Reshaping a nanobody against a YubB ferredoxin-like domain

The starting design is a 124-residue nanobody that lies across the strands of its target, a YubB ferredoxin-like domain-containing protein from Sulfobacillus. Every structure and outcome here is a computed prediction, with no experimental check.

Target sequence: MPNWCTNTLTITGPSSLVSQWAQTMQGSSVSWPDAGDADVVPAVLPLCFHRGVPIPADIVRQGFSPAGYDWCRRHWGTKWEPREFAENVPEVSVQPDGSATAFYRFDTAWSPPLAWLHTVAAHWPALTFALEYEEPDNAVSGDALWRDGQCVRRMAF

Starting nanobody, numbered sequentially along the chain: EVQLVESGGGLVQPGGSLRLSCAASGRISNIKSMGWYRQAPGKGRELVAGIRTKGGRTGYADSVKGRFTISRDNAKNTLYLQMNSLRPEDTAVYYCAFRPPLTPNSRPDEYEYWGQGTLVTVSS

This is the structural model for those sequences.
């Protein structure tokens, strides 16, 4: 069992774009041919890393160990899709000015999905992304903010 | 609205010390973490030191580790940076930043608060 890293993620911007983002990131992940370590794959995830930063087909064919593991660690910053979503994710609030915030809470294995967010934020520069994360044993904690496609704040403790 | 005001900057010789303060005022209901950043001429803003309000965990950039100490007044929303063994490369405008926790109702202008900065010059 990995140490689970707890993540709180907000995505803020124009309401239609926030909605489009949330719809784009909902989906199914890959089925690994060597699925022993990750044999439980939900049919649809409210937030799917594969939807935002797709695993190449040749990596999937090679299997999770070690090709998939190494690839996901490098490109997502964590080895598995998100787990243990809060109820009713994303929670969406709409502001009077026509902006909206989508709010997610989920766990990742060992580490936060900083690499995934770095890539996704660059592809969605009109959205602001904010992440808080904490590994329960206090070995890893911090927060980050992406604005205009770039990380503009990163604090690690 | 939150206002952050840095103070304590100035001119100091190499090897000297300065203590920066950051006083917070306005509507501060809850702050999750605080930090000091600096920006040297022609460079991007970089993290110097950070502290969690709960539990007091700290983090430091490698370039200042062992020389700088971040701290806060438990009874006040005041952040400090003790800078010892100062070097010319520490010359920069120093900013404090306060971050409230993320919530489902967080707005873009509430993700972070910044001060206006205080200049530290390390020169003979």

The binder's CDR3 makes the broadest contact. Its L102 rests among the target's T8, T10, A130, L131 and E132, while its Y111 covers the target's T128, A130 and L145. In CDR1 and CDR2, binder residues K32 and R52 form salt bridges with target residues E132 and D143, respectively, and the framework leans on the target's M155. All substitutions below are in the binder, and the starting design is the first running best.

1. Is S33->A/N105->D/E112->Y bad news for predicted binding? Yes, very bad news. The mutant has no reliable modelled placement, so only the old contacts offer clues. S33 in CDR1 hydrogen-bonds to the target's D143, and E112 in CDR3 pairs with the target's R147 and R153. Alanine cannot make that bond, and tyrosine lacks the charge. N105 only brushes the surface, but any of the three substitutions could contribute.

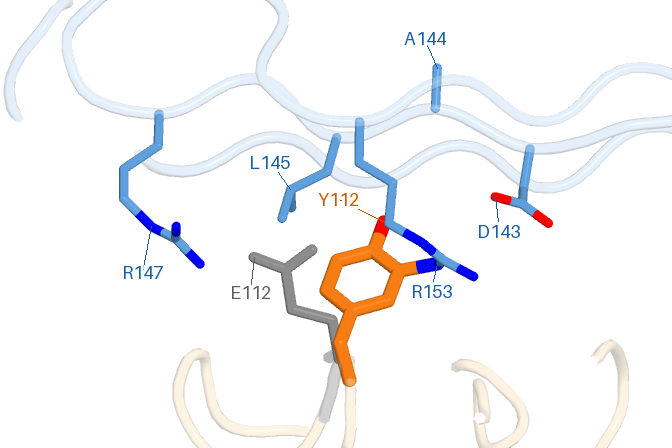
E112->Y near the target's L145, R147 and R153, with the old side chain gray, the new one orange and target residues blue. Dashes in these pictures mark polar contacts in a single prediction; the text counts only contacts that most of the models share.

2. Following K32->Y/N105->Y/D109->E, how does predicted binding compare with the running best? It is better, and this mutant takes over. Y32 gives up lysine's salt bridge but lies against the target's E132 and D143 and hydrogen-bonds to the backbone of G142. In CDR3, Y105 settles on the target's S93, while E109 makes no lasting contact. The added ring surfaces plausibly help, though their shares cannot be separated.

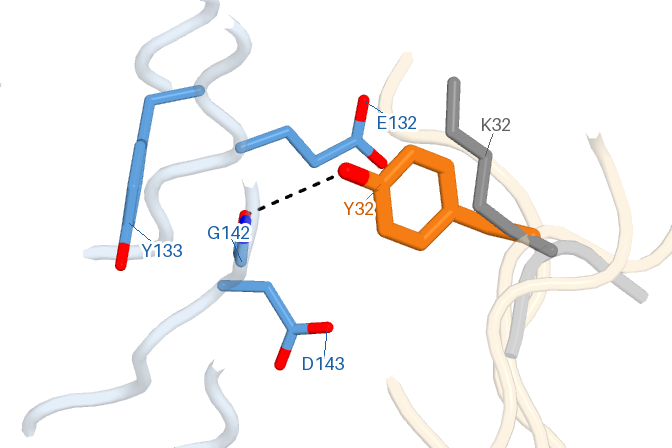
K32->Y beside the target's E132, G142 and D143.

3. Is the R52->D/Y111->D mutant predicted to bind more tightly than the running best? No, it is essentially unchanged, and the running best stays. Position 52 still touches the target's F157 despite its reversed charge. D111 loses tyrosine's packing and its hydrogen bonds to the target's T10 and T12. The binder's P108 and E109 move onto the target's A130 and L145, which may compensate.

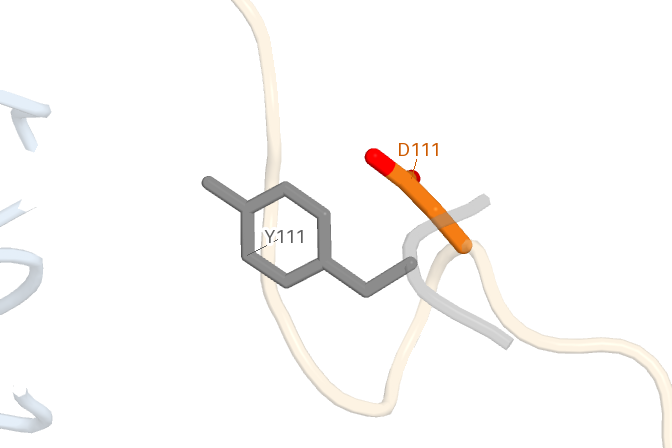
Y111->D, with the old binder laid onto the new pose and no target residue close enough to draw.

4. Is L102->R/T103->L harmful or helpful to the modelled complex? Very harmful, with no dependable pose emerging. T103 merely grazes the target, whereas L102 fits among the target's T8, T10, A130, L131 and E132. A long, charged arginine probably suits that spot poorly, although the neighbouring substitution may also matter.

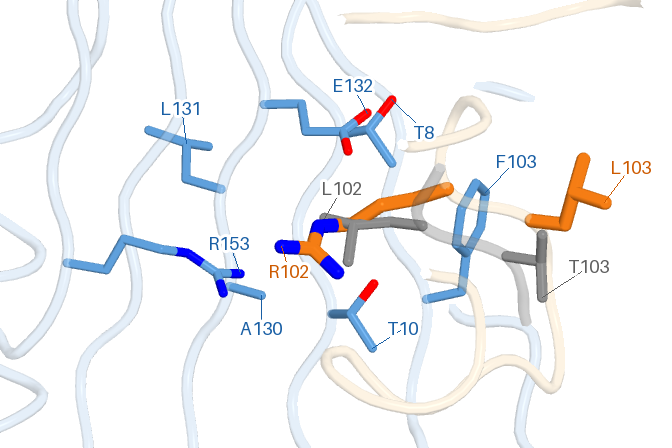
L102->R/T103->L near the target's T8, T10, F103, A130 and E132.

5. Does R99->F/T103->D/Y111->A spell trouble for predicted binding? Yes, it comes out weaker. In CDR3, R99 forms salt bridges with the target's E132 and D143, while F99 rests on the target's R153 and M155 instead. Neither D103 nor A111 holds a contact, and the binder shifts, pulling Y32 from its site. Since Y111->D was tolerated in mutant 3, losing that tyrosine seems a less likely cause than the other changes.

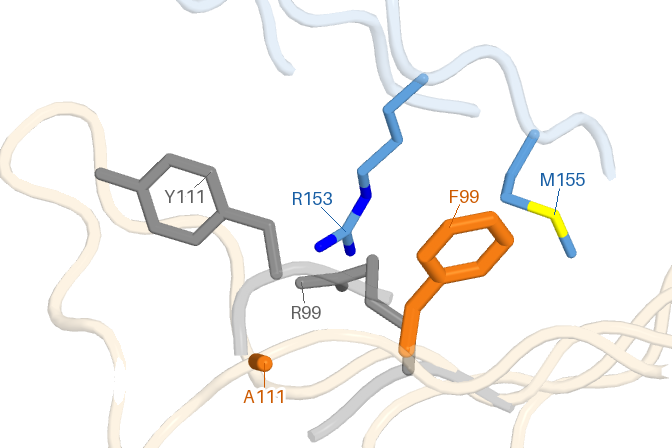
R99->F/Y111->A with the target's R153 and M155, the old binder laid onto the new pose.

6. After L102->S/R107->F, how does predicted binding compare? It is far worse, and the model cannot place the binder with confidence. Serine is small and polar, so it would leave much of leucine's site unfilled. Phenylalanine replaces a flexible CDR3 arginine that lay against the target's Q95. Position 102 is a suspect again, though again it does not change alone.

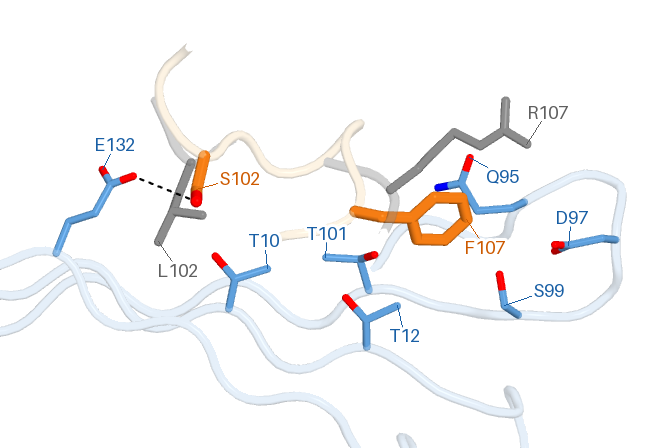
L102->S/R107->F near the target's T10, T12, Q95 and E132.

7. Should we expect Y32->M/G50->A/S106->A to bind more tightly? No, predicted binding is weaker. M32 keeps contact with the target's E132 but loses D143 and, lacking a hydroxyl, the bond to G142. A106 no longer makes serine's backbone hydrogen bond to the target's T101. In CDR2, A50 gains packing on the target's M155 and F157, apparently too little to offset the losses.

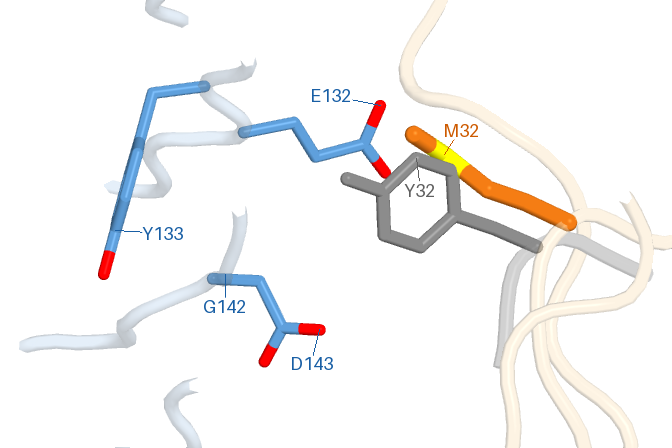
Y32->M beside the target's E132, G142 and D143.

8. Does T103->S/R107->S harm or help the predicted complex? It helps, and this mutant becomes the running best. S103 skims the surface much as threonine did, while position 107 moves from the target's Q95 to T12. The binder's Y32 gains a hydrogen bond to the target's D143 and reaches F157, and its P108 meets the target's A130. Smaller side chains may let CDR3 seat more comfortably.

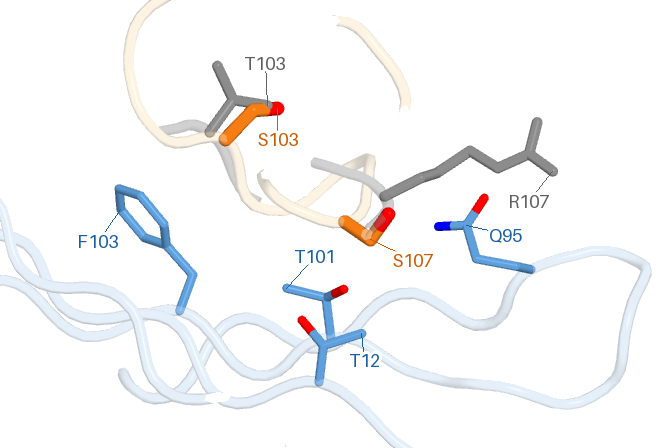
T103->S/R107->S near the target's T12, Q95, T101 and F103.

9. Is R57->F/Y105->P bad news for modelled binding? Yes, the drop is large. In CDR2, F57 keeps the target's F157 and adds A139, so little is visibly lost there. P105 touches the target's S93 but gives up the hydrogen bonds Y105 now makes to the target's E91 and Q95. The binder's P104 also loses its backbone bond to S93. Proline, rigid and without a backbone NH, may distort this stretch.

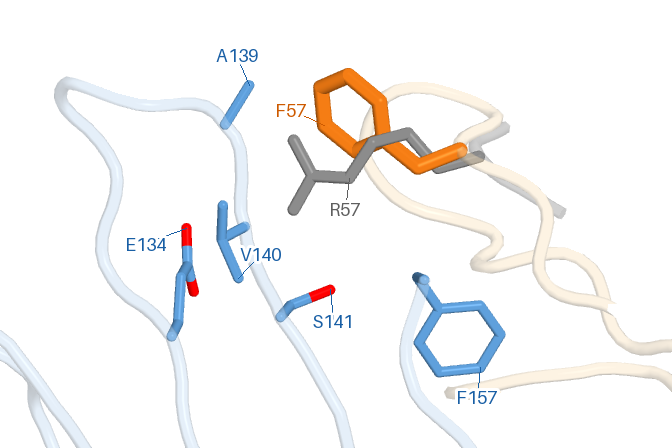
R57->F near the target's A139, S141 and F157.

10. With Y32->D/R99->H, how does predicted binding measure up? It is far worse. D32 trades the ring's contacts for a negative charge beside the target's D143, and H99 loses arginine's salt bridge to that same residue. The binder shifts, and its L102 leaves the target's T8 and T10. Both substitutions plausibly make it a poorer match for this acidic patch.

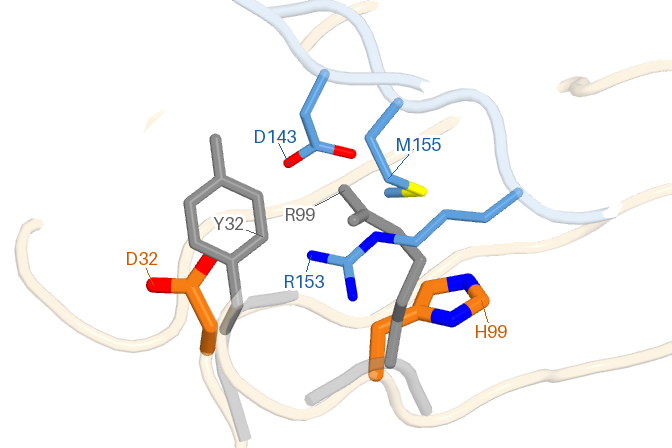
Y32->D/R99->H with the target's D143, R153 and M155, the old binder laid onto the new pose.

11. Is I28->L/Y111->N/E112->D predicted to bind more tightly? Yes, and it becomes the running best. The contacts do not explain why. Position 28 in CDR1 has no persistent contact before or after, and the same now holds for position 111. D112 even loses glutamate's salt bridge to the target's R153. An indirect effect on loop shape is possible.

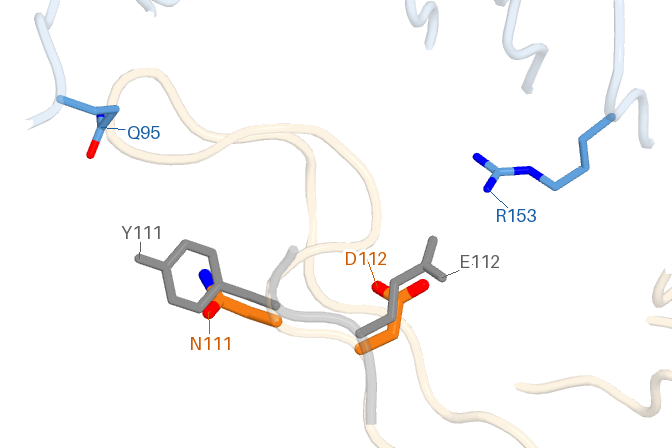
Y111->N/E112->D with the target's Q95 and R153.

12. Is S33->T/Y105->N/E109->D harmful or helpful in the model? Harmful. T33 leans more on the target's F157, while the binder's Y32 loses that contact and its bond to the target's D143. N105 loses tyrosine's hydrogen bond to the target's E91. E109 by now pairs with the target's R147 and R153 and rests on L145, and the shorter D109 keeps only the salt bridges. Side-chain reach may matter at both 105 and 109.

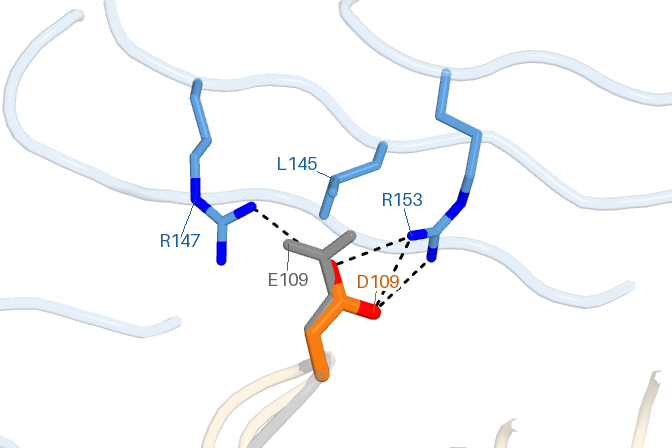
E109->D beside the target's L145, R147 and R153.

13. Would Y32->W/G50->M/E109->Q be bad news for predicted binding? Yes, by a wide margin. W32 still touches the target's E132 and hydrogen-bonds to D143, but loses G142 and F157. Neutral Q109 stays on the target's L145 without the salt bridges, suggesting that charge matters here as well as length. M50 packs against the target's M155 and F157, but as with alanine, the added contact comes in a weaker design.

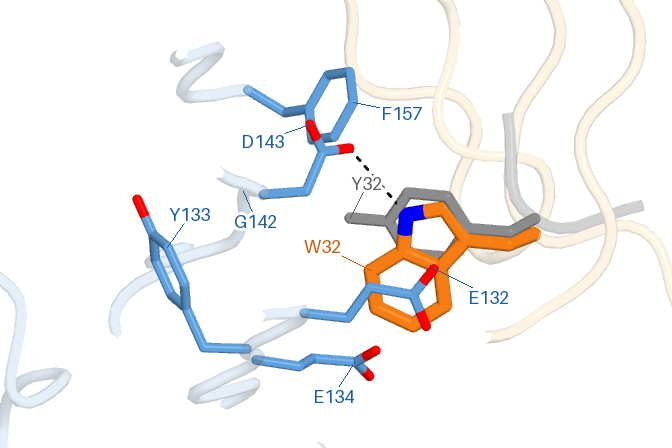
Y32->W near the target's E132, G142, D143 and F157.

14. Following Y32->D/L102->N, where does predicted binding stand? Far below the running best. D32 again sits near a like charge, this time the target's E132. N102 stays in leucine's site and forms hydrogen bonds with the target's T8 and A130, but loses L131. Those bonds may not repay the cost of burying a polar amide, although D32 could account for much of the decline.

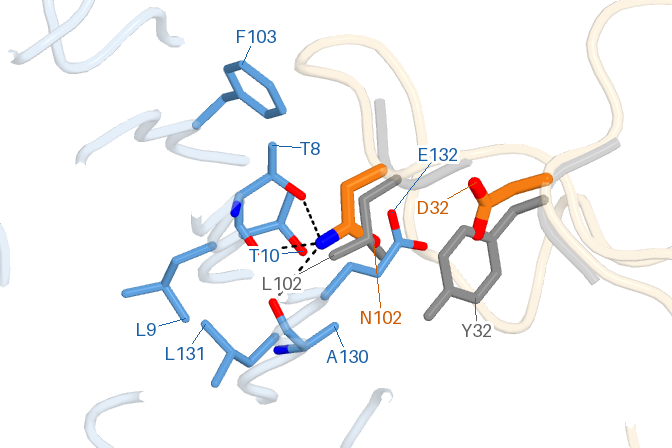
Y32->D/L102->N with the target's T8, T10, A130 and E132.

15. Is tighter binding predicted for Y32->N/L102->G/Y105->K? No, it is far weaker, and no trustworthy pose is found. Glycine removes the side chain that sat between the target's T10 and A130, and asparagine cannot cover the area of Y32's ring. Lysine replaces the tyrosine bonded to the target's E91. With these changes arriving together, none can be singled out.

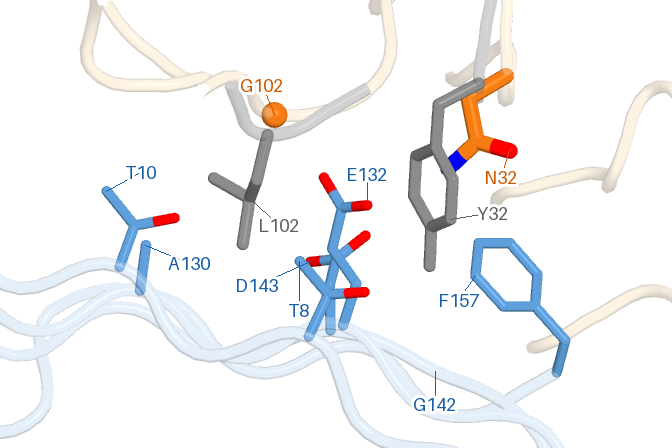
Y32->N/L102->G near the target's T10, A130, E132 and D143.

16. Does Y32->W/R52->Y/L102->F harm or help the modelled complex? It harms it greatly. W32 again misses the target's G142 and F157. Y52 swaps a salt bridge to the target's E134 for a hydrogen bond and extra packing. F102 keeps the target's A130, L131 and E132 but loses T8 and T10, suggesting that this site selects for shape as well as hydrophobicity.

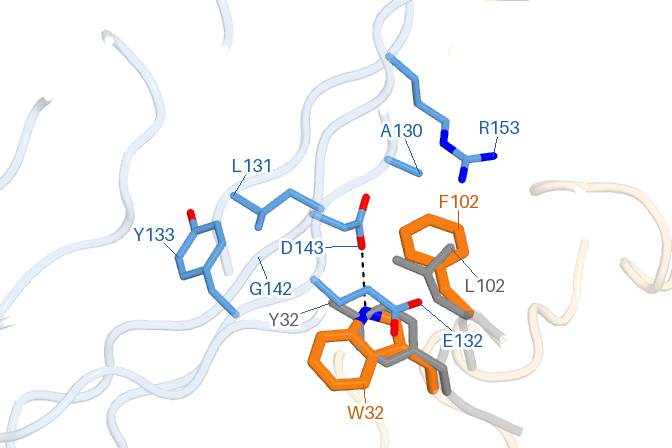
Y32->W/L102->F near the target's A130, L131, E132 and D143.

The best design overall is mutant 11, which carries I28->L/K32->Y/T103->S/N105->Y/R107->S/D109->E/Y111->N/E112->D. It is predicted to bind far better than the start, with a confidently modelled interface.

Final sequence: EVQLVESGGGLVQPGGSLRLSCAASGRLSNIYSMGWYRQAPGKGRELVAGIRTKGGRTGYADSVKGRFTISRDNAKNTLYLQMNSLRPEDTAVYYCAFRPPLSPYSSPEENDYWGQGTLVTVSS

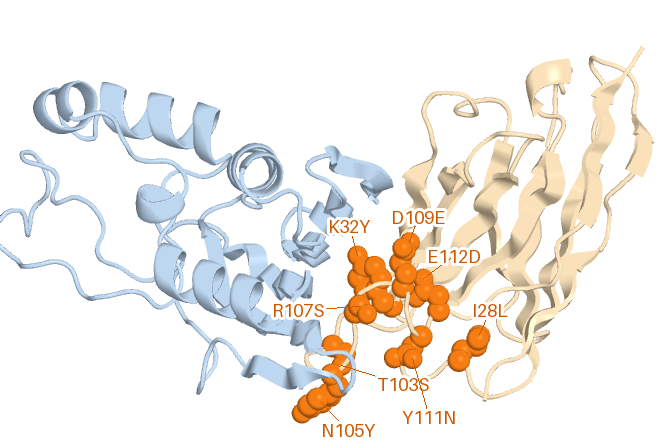
The final complex, with the target pale blue, the binder pale orange and side chains that differ from the start as orange spheres.

What does this target want from a binder? Every mutant combines substitutions, so these preferences are inferences. Most consistently, the predictions favor leucine at binder position 102, among the target's T8, T10, A130, L131 and E132, and tyrosine at 32, packing on the target's E132, D143 and F157 while hydrogen-bonding to G142 and D143. Every mutant replacing either residue is predicted to bind worse.

Along CDR3, they favor arginine at 99, tyrosine at 105 to reach the target's E91, and glutamate at 109 to combine packing on the target's L145 with salt bridges to R147 and R153. Serines suit 103 and 107, while the untested P104 and P108 lie against the target's strands. Position 111 needs no aromatic ring, and 112 needs no salt bridge. In CDR2, the binder's R52 and K54 pair with the target's E134 and its R57 rests on the target's F157, though R52 seems replaceable in an earlier design.

The predictions argue against an acid at 32, proline at 105, a neutral side chain at 109 and added bulk at 50, even where a substitution brings new contacts.